The target is a DUF7674 domain-containing protein from Alteromonadales. Its binding site is a mostly helical surface where acidic side chains lie among aromatic ones.

Target sequence: MSIYDEDETTFKMEAFSKATTQAFALGNVEQALCYLNYMAEKPINAKAKVIEHIDVYYVETLFWGASPHTIALGWPFVPESLQTLYINFHGKAP

Starting sequence of the 72-residue minibinder: MSERERRRIRETFERYKEMLRKNRGEYAEVLIRIFRREAKGATSVLDFKLRFRKLLKLLQKNPEKVIREYGQ

Here is the predicted structure of the unmutated complex.
Amino acid sequence: MSIYDEDETTFKMEAFSKATTQAFALGNVEQALCYLNYMAEKPINAKAKVIEHIDVYYVETLFWGASPHTIALGWPFVPESLQTLYINFHGKAP
Amino acid sequence: MSERERRRIRETFERYKEMLRKNRGEYAEVLIRIFRREAKGATSVLDFKLRFRKLLKLLQKNPEKVIREYGQ
């Protein structure tokens, strides 16, 4: 019996964030964009709880531990909605 | 609240202290003082993270109010 979509998405957001950062670190921009676009589209018309989870579990940890080169490559590709959440929390761009 | 959850809140706070010192300049130490109290009052890791964000938003709008009301 499959695990339900809501549980899977919520539990995996931090792993998803790490995978996004790793994709940029490996130069796999196409894969990183797939992850970013998926997460950026979820808040549209979403309940506040979904937006909070994306902020807390996906955006907060994005680029954690990343090299300056990885950040310089990846940050310009981050959708504006997610960039805004990032800056509101961290206080500045990575 | 379980001891496991309280430990996770403390771990989160340690990471947040590092981020505040890096990114918030002159506000870092007063924010750390405020959030030490918020960590004690939080009911879960998620609750703590949301309290943190609420105060950061208020700080952006009115730093003196935040420091006056929460920094004592």
């Amino acid at each position: 019996m499959s695990i339900y979509d809501e549980d899977e998405t919520t539990f995996k957001m931090e792993a998803f964030s790490k995978a996004t950062t790793q994709a940029f670190a490996l130069g796999n921009v196409e894969q990183a964009l797939c992850y970013l676009n998926y997460m950026a589209e979820k808040p549209i018309n979403a309940k506040a709880k979904v937006i909070e989870h994306i902020d807390v579990y996906y955006v907060e940890t994005l680029f954690w531990g990343a090299s300056p080169h990885t950040i310089a490559l990846g940050w310009p590709f981050v959708p504006e909605s997610l960039q805004t959440l990032y800056i509101n929390f961290h206080g500045k761009a990575p | 609240m379980s001891e496991r959850e309280r430990r996770r809140i403390r771990e989160t706070f340690e990471r947040y202290k590092e981020m505040l010192r890096k990114n918030r300049g002159e506000y870092a130490e007063v924010l750390i003082r405020i959030f030490r109290r918020e960590a004690k009052g939080a009911t879960s890791v998620l609750d703590f993270k949301l309290r943190f964000r609420k105060l950061l938003k208020l700080l952006q709008k009115n730093p003196e109010k935040v420091i006056r009301e929460y920094g004592q």

The binder initially meets the site through helices 1 and 3. All structures and binding outcomes here come from prediction, with no experimental measurement. Each mutant is compared with the parent sequence, the best design up to that point.

## Mutant 1: N62D/E69V

Binder residues N62, in a loop, and E69, in helix 4, have no stable contact with the target. N62D/E69V is expected to leave binding about as it is. The replacements make no contact either, and the parent sequence stands.

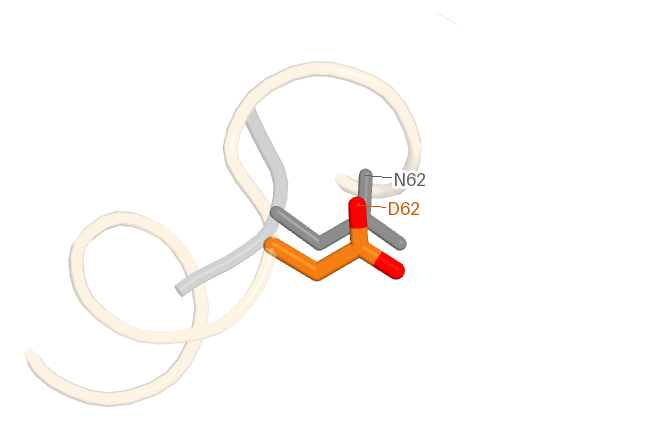
Close-up of N62D, old side chain gray and new orange, with no target residue (blue in close-ups) near enough to draw. In every panel, a dashed line is a polar contact in that particular model; some don't hold up in repeat predictions, and the text doesn't count them.

## Mutant 2: R24Q

R24, in binder helix 1, hydrogen-bonds to the backbone of target N88 and F89. If R24Q were made, predicted binding would improve, and this mutant becomes the parent sequence. Q24 has no lasting contact and binder N23 loses its hydrogen bond, but binder R4 now pairs with target E8 and lies against F11. The benefit may therefore be indirect, arising at the other end of the helix.

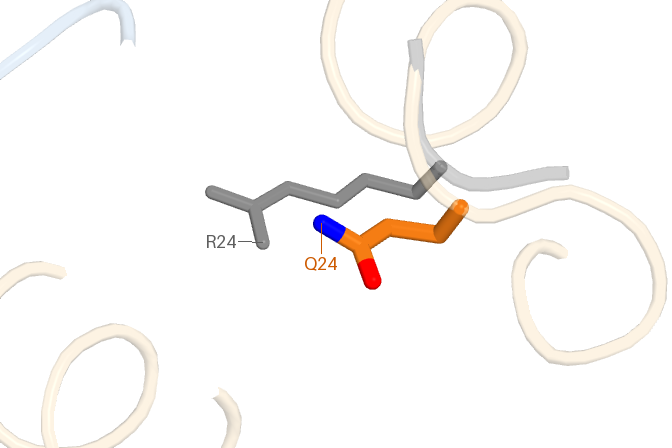
R24Q, with the old binder overlaid on the new pose and no target residue close enough to draw.

## Mutant 3: R4K/M19K

In binder helix 1, R4 forms salt bridges with target D7 and E8, while M19 nestles against target W64, F89 and H90. If R4K/M19K is introduced, binding is predicted to weaken greatly. K4 only grazes D7, and K19 keeps just F89, adding a bond to its backbone. Lost salt bridges or a charge among aromatic rings could each be responsible.

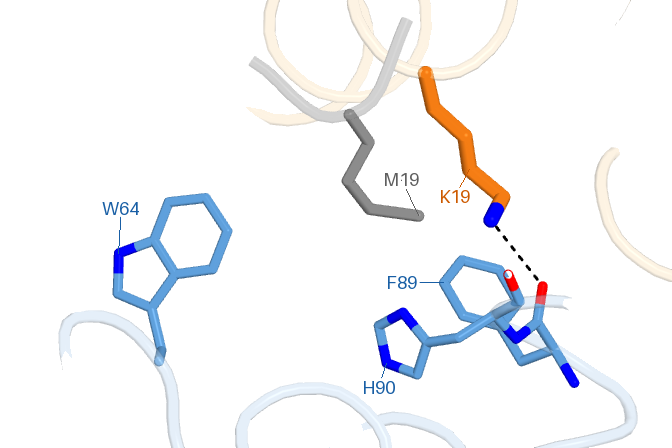
M19K beside target W64, F89 and H90.

## Mutant 4: N23H/K49Q

Binder N23 brushes target H90 and K92, whereas K49, in binder helix 3, bridges target E14 and E60 and contacts V56 and Y57. On the computed evidence, N23H/K49Q is a large loss for binding. No reliable bound arrangement emerges. Removing the charge between two carboxylates is a plausible cause, although N23H may contribute.

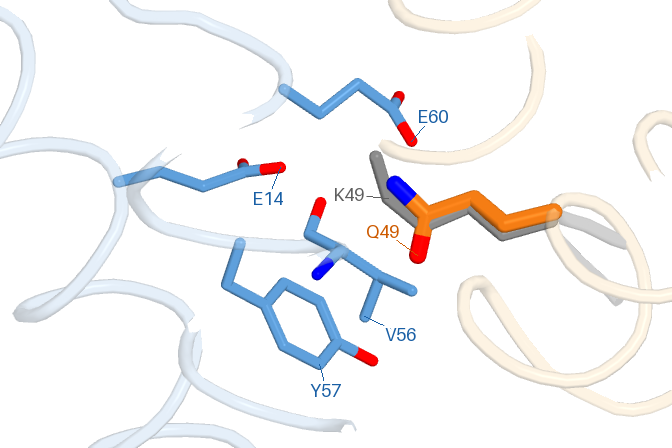
K49Q overlaid on the earlier pose, with target E14, V56, Y57 and E60.

## Mutant 5: R8P/E18D

In binder helix 1, R8 engages target D7, T10, F11 and E14, and binder E18 rests against target W64. R8P/E18D is expected to weaken binding severely. Neither replacement holds a contact, and binder R4 loses target E8 and F11. Proline lacks the amide hydrogen that a helix uses, so it may also distort this segment.

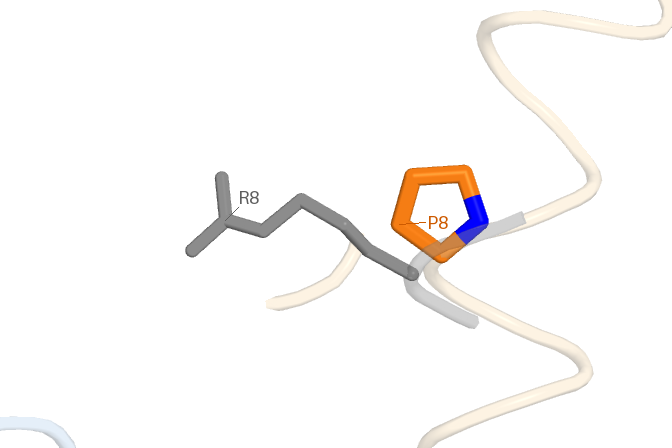
R8P, with the old binder overlaid on the new pose and no target residue near enough to show.

## Mutant 6: R4Q/N23Q

Binder R4 pairs with target D7 and E8 and touches F11, while binder N23 skims target H90 and K92. If R4Q/N23Q were made, modelled binding would be badly compromised. Q4 loses contact, and Q23 hydrogen-bonds to the H90 backbone. The new bond apparently cannot compensate for the missing arginine.

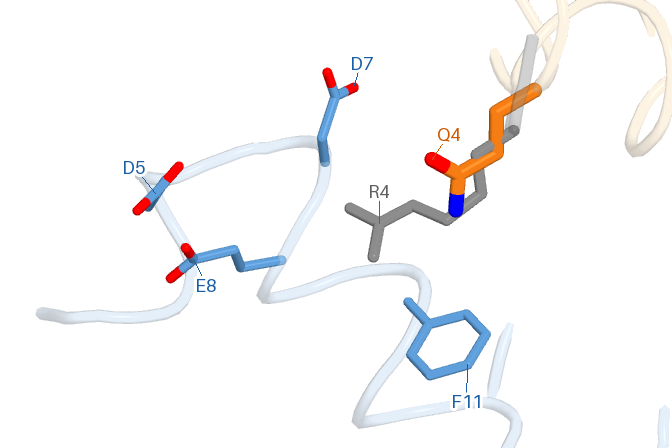
R4Q with target D5, D7, E8 and F11.

## Mutant 7: M19F/K61E

Binder M19 touches target W64, F89 and H90, while K61, in binder helix 3, has no regular partner. If M19F/K61E is introduced, binding is predicted to weaken sharply. F19 retains only H90, and E61 makes no contact. A rigid ring may be unable to follow the surface as flexible methionine does.

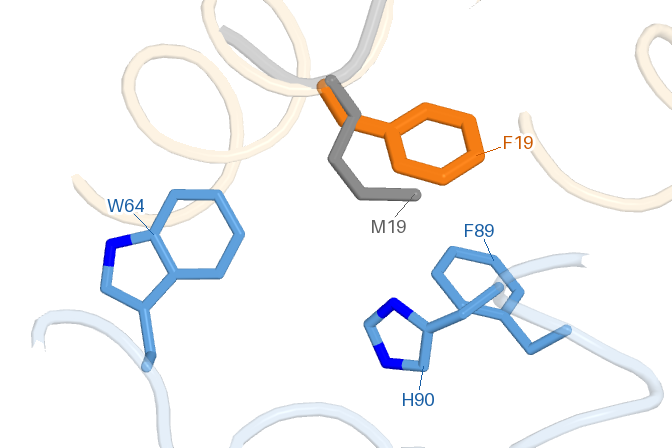
M19F with target W64, F89 and H90.

## Mutant 8: K49M

Binder K49 offers its charge to target E14 and E60, hydrogen-bonds to the V56 backbone and lies along V56 and Y57. As modelled, K49M is a major loss for binding, and the binder cannot be placed with confidence. Methionine roughly preserves the shape of lysine, so this single mutation suggests that the charged amino group is what matters.

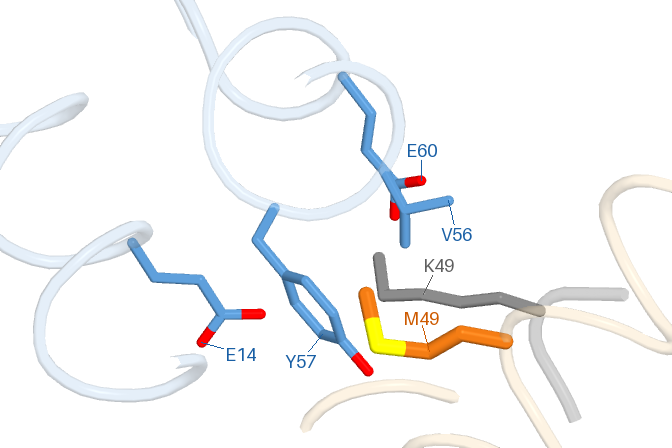
K49M with target E14, V56, Y57 and E60.

## Mutant 9: M19F/E69V

Binder M19 sits against target W64, F89 and H90, and binder E69 lacks a target partner. M19F/E69V is expected to weaken binding. Again F19 keeps only H90, while V69 stays out of contact. Since E69V was tolerated in mutant 1, suspicion falls on the phenylalanine.

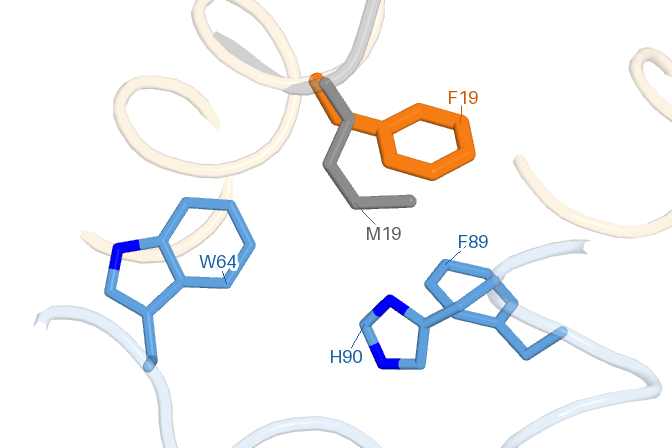
M19F beside target W64, F89 and H90.

## Mutant 10: L59I/Q60R

Neither L59 nor Q60, in binder helix 3, consistently reaches the target. If L59I/Q60R were made, predicted binding would improve, and both mutations join the parent sequence. I59 makes no contact, but R60 hydrogen-bonds to the backbone of target N88, F89 and H90. These residues end a helix, where free carbonyls suit a long, positive hydrogen-bond donor. R60 is thus the likelier contributor, though it is not introduced alone.

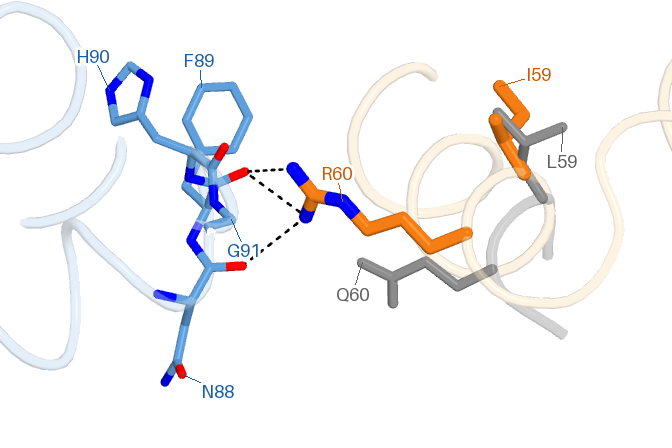
Q60R and L59I with target N88, F89, H90 and G91.

## Mutant 11: R8E

Binder R8 hydrogen-bonds to target D7 and T10, leans on F11 and forms a salt bridge with E14. If R8E is introduced, binding is predicted to weaken. The glutamate gives up these contacts and sits close to target E14, presumably turning attraction into repulsion.

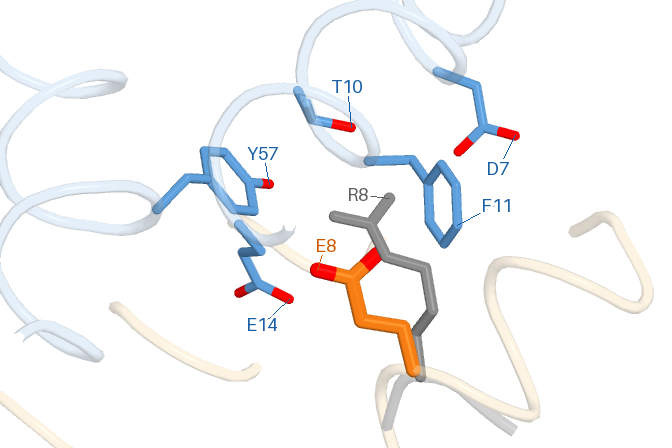
R8E with target D7, T10, F11, E14 and Y57.

## Mutant 12: E5L/R53I

E5, in binder helix 1, lies near the similarly charged target D7. R53, in binder helix 3, bridges target D55 and E60 and rests on V56 and F89. By prediction, E5L/R53I is a heavy loss for binding, leaving no dependable model of the complex. Any relief of repulsion at position 5 is probably outweighed by removing the arginine's salt bridges.

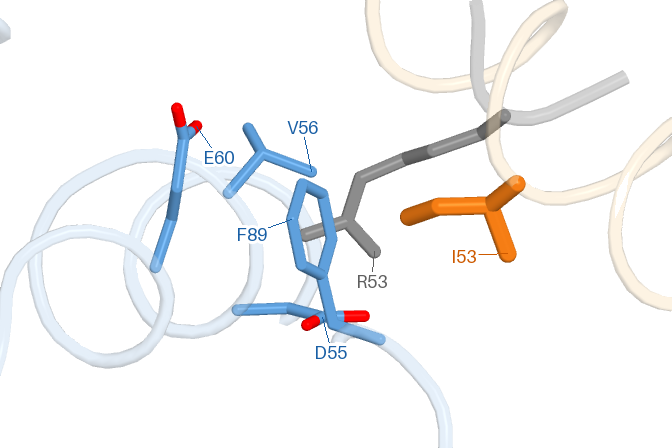
R53I with target D55, V56, E60 and F89.

## Mutant 13: R36E/A42V

Binder residues R36, in helix 2, and A42, in a loop, make no persistent target contact. R36E/A42V is expected to improve binding, and both mutations are carried forward. Neither new residue engages the target, but binder R4 gains a salt bridge to target D7, and the backbone of binder L46 bonds to target Y57. The contacts do not explain how either mutation brings this about.

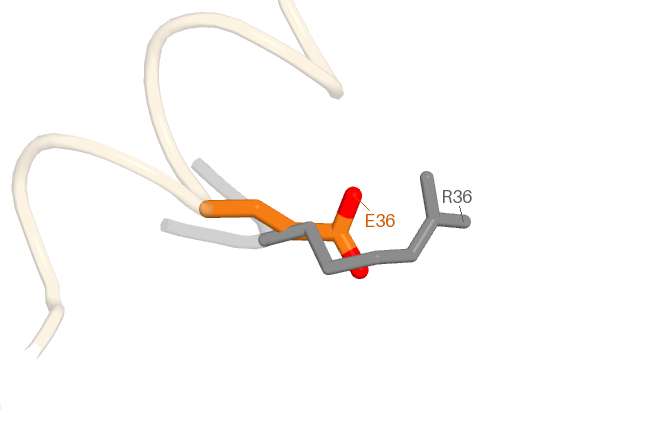
R36E, with no target residue close enough to draw.

## Mutant 14: L56V

L56, in binder helix 3, presses against target F89. If L56V were made, modelled binding would be essentially untouched, so the parent sequence keeps leucine. The shorter valine loses the contact, which may matter little because several other binder residues surround F89.

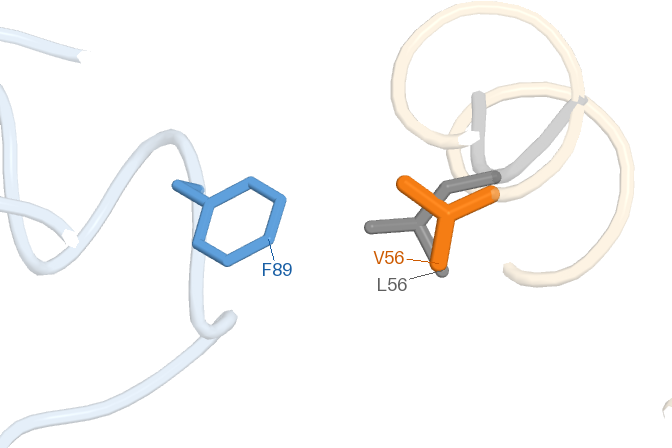
L56V beside target F89.

## Mutant 15: M19F/K49A

Binder M19 contacts target W64, F89 and H90, and binder K49 bridges target E14 and E60. If M19F/K49A is introduced, binding is predicted to weaken. F19 keeps only H90 and A49 only target V56, while binder R4 and R8 also shed contacts. Both mutations plausibly cost something, although the contacts do not show why a bound arrangement survives here and not with glutamine or methionine at position 49.

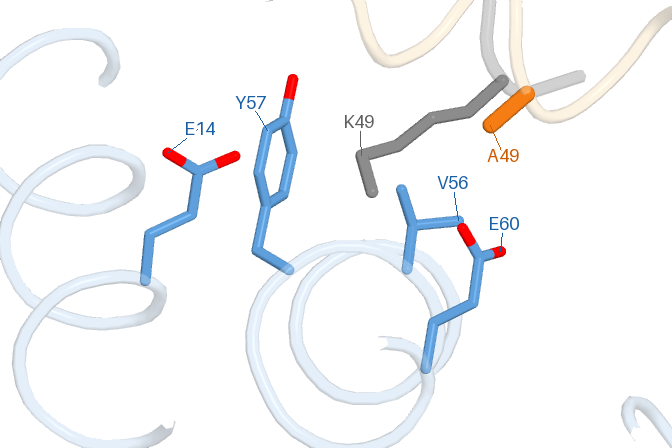
K49A with target E14, V56, Y57 and E60.

## Mutant 16: R7F

R7, in binder helix 1, has no stable partner on the target. In the computed comparison, R7F is neutral for binding and is not retained. F7 finds no partner either, suggesting that an arginine on this helix is valuable only where it reaches the target.

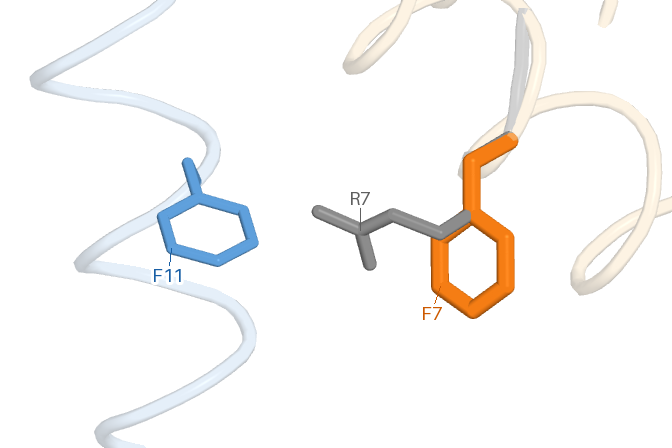
R7F near target F11.

## Mutant 17: R60Y

Binder R60 donates hydrogen bonds to the backbone of target N88, F89 and H90. R60Y is expected to weaken binding greatly. Y60 lies against target F89, H90 and G91 and bonds to their backbone, yet binder R4 and R8 each lose a salt bridge. The ring may shift the binder at the expense of these distant contacts, and it lacks the charge that suits the helix end.

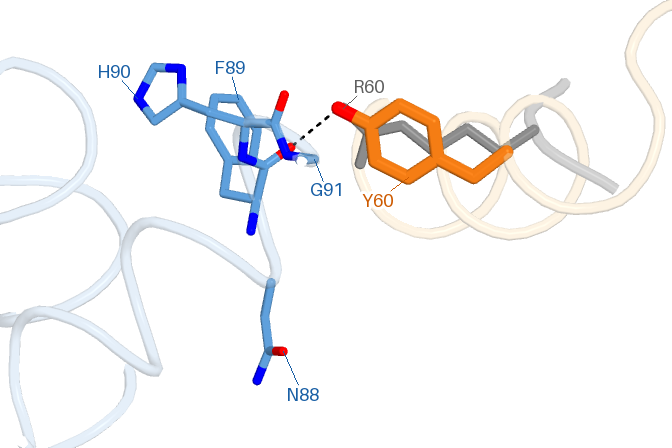
R60Y with target N88, F89, H90 and G91.

## Mutant 18: E18R/N23Y

Binder E18 rests on target W64, and binder N23 only just reaches target K92. If E18R/N23Y were made, predicted binding would be much the same, so the parent sequence stands. R18 still touches W64 and Y23 settles against K92, but binder M19 loses W64. These changes may cancel.

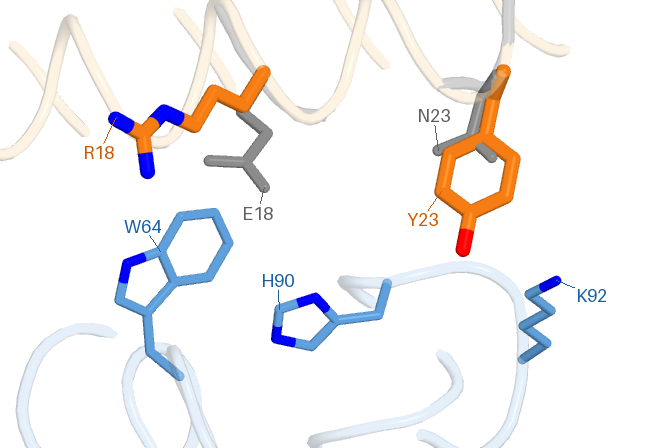
E18R and N23Y with target W64, H90 and K92.

## The resulting design

The best design carries R24Q/R36E/A42V/L59I/Q60R. It is predicted to bind far better than the starting sequence, through a confidently modelled interface.

Final sequence: MSERERRRIRETFERYKEMLRKNQGEYAEVLIRIFEREAKGVTSVLDFKLRFRKLLKLIRKNPEKVIREYGQ

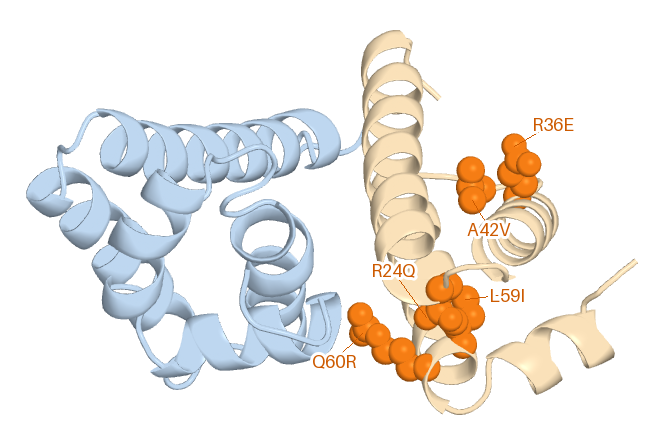
The whole final complex, target pale blue and binder pale orange, with side chains that differ from the start as orange spheres.

The predictions favor long, positive side chains placed where they can meet the target's acids. On binder helix 3, K49 bridges target E14 and E60, and R53 bridges target D55 and E60. On binder helix 1, arginines at positions 4 and 8 serve target D7, E8 and E14 while lying against F11. A further arginine at binder position 60 suits the backbone of target N88, F89 and H90. Placement appears to matter more than net charge, since binder R7, R24 and R36 can be replaced without a predicted penalty.

Around target W64, F89 and H90, the predictions favor flexible, nonpolar methionine at binder position 19. Binder Y16 and F52 also cover F89 but remain untested, while position 56 tolerates a smaller residue. The models argue against removing or reversing the paired positive charges and against tyrosine at position 60. Less directly, through double mutants, they also disfavor proline at position 8 and lysine or phenylalanine at position 19.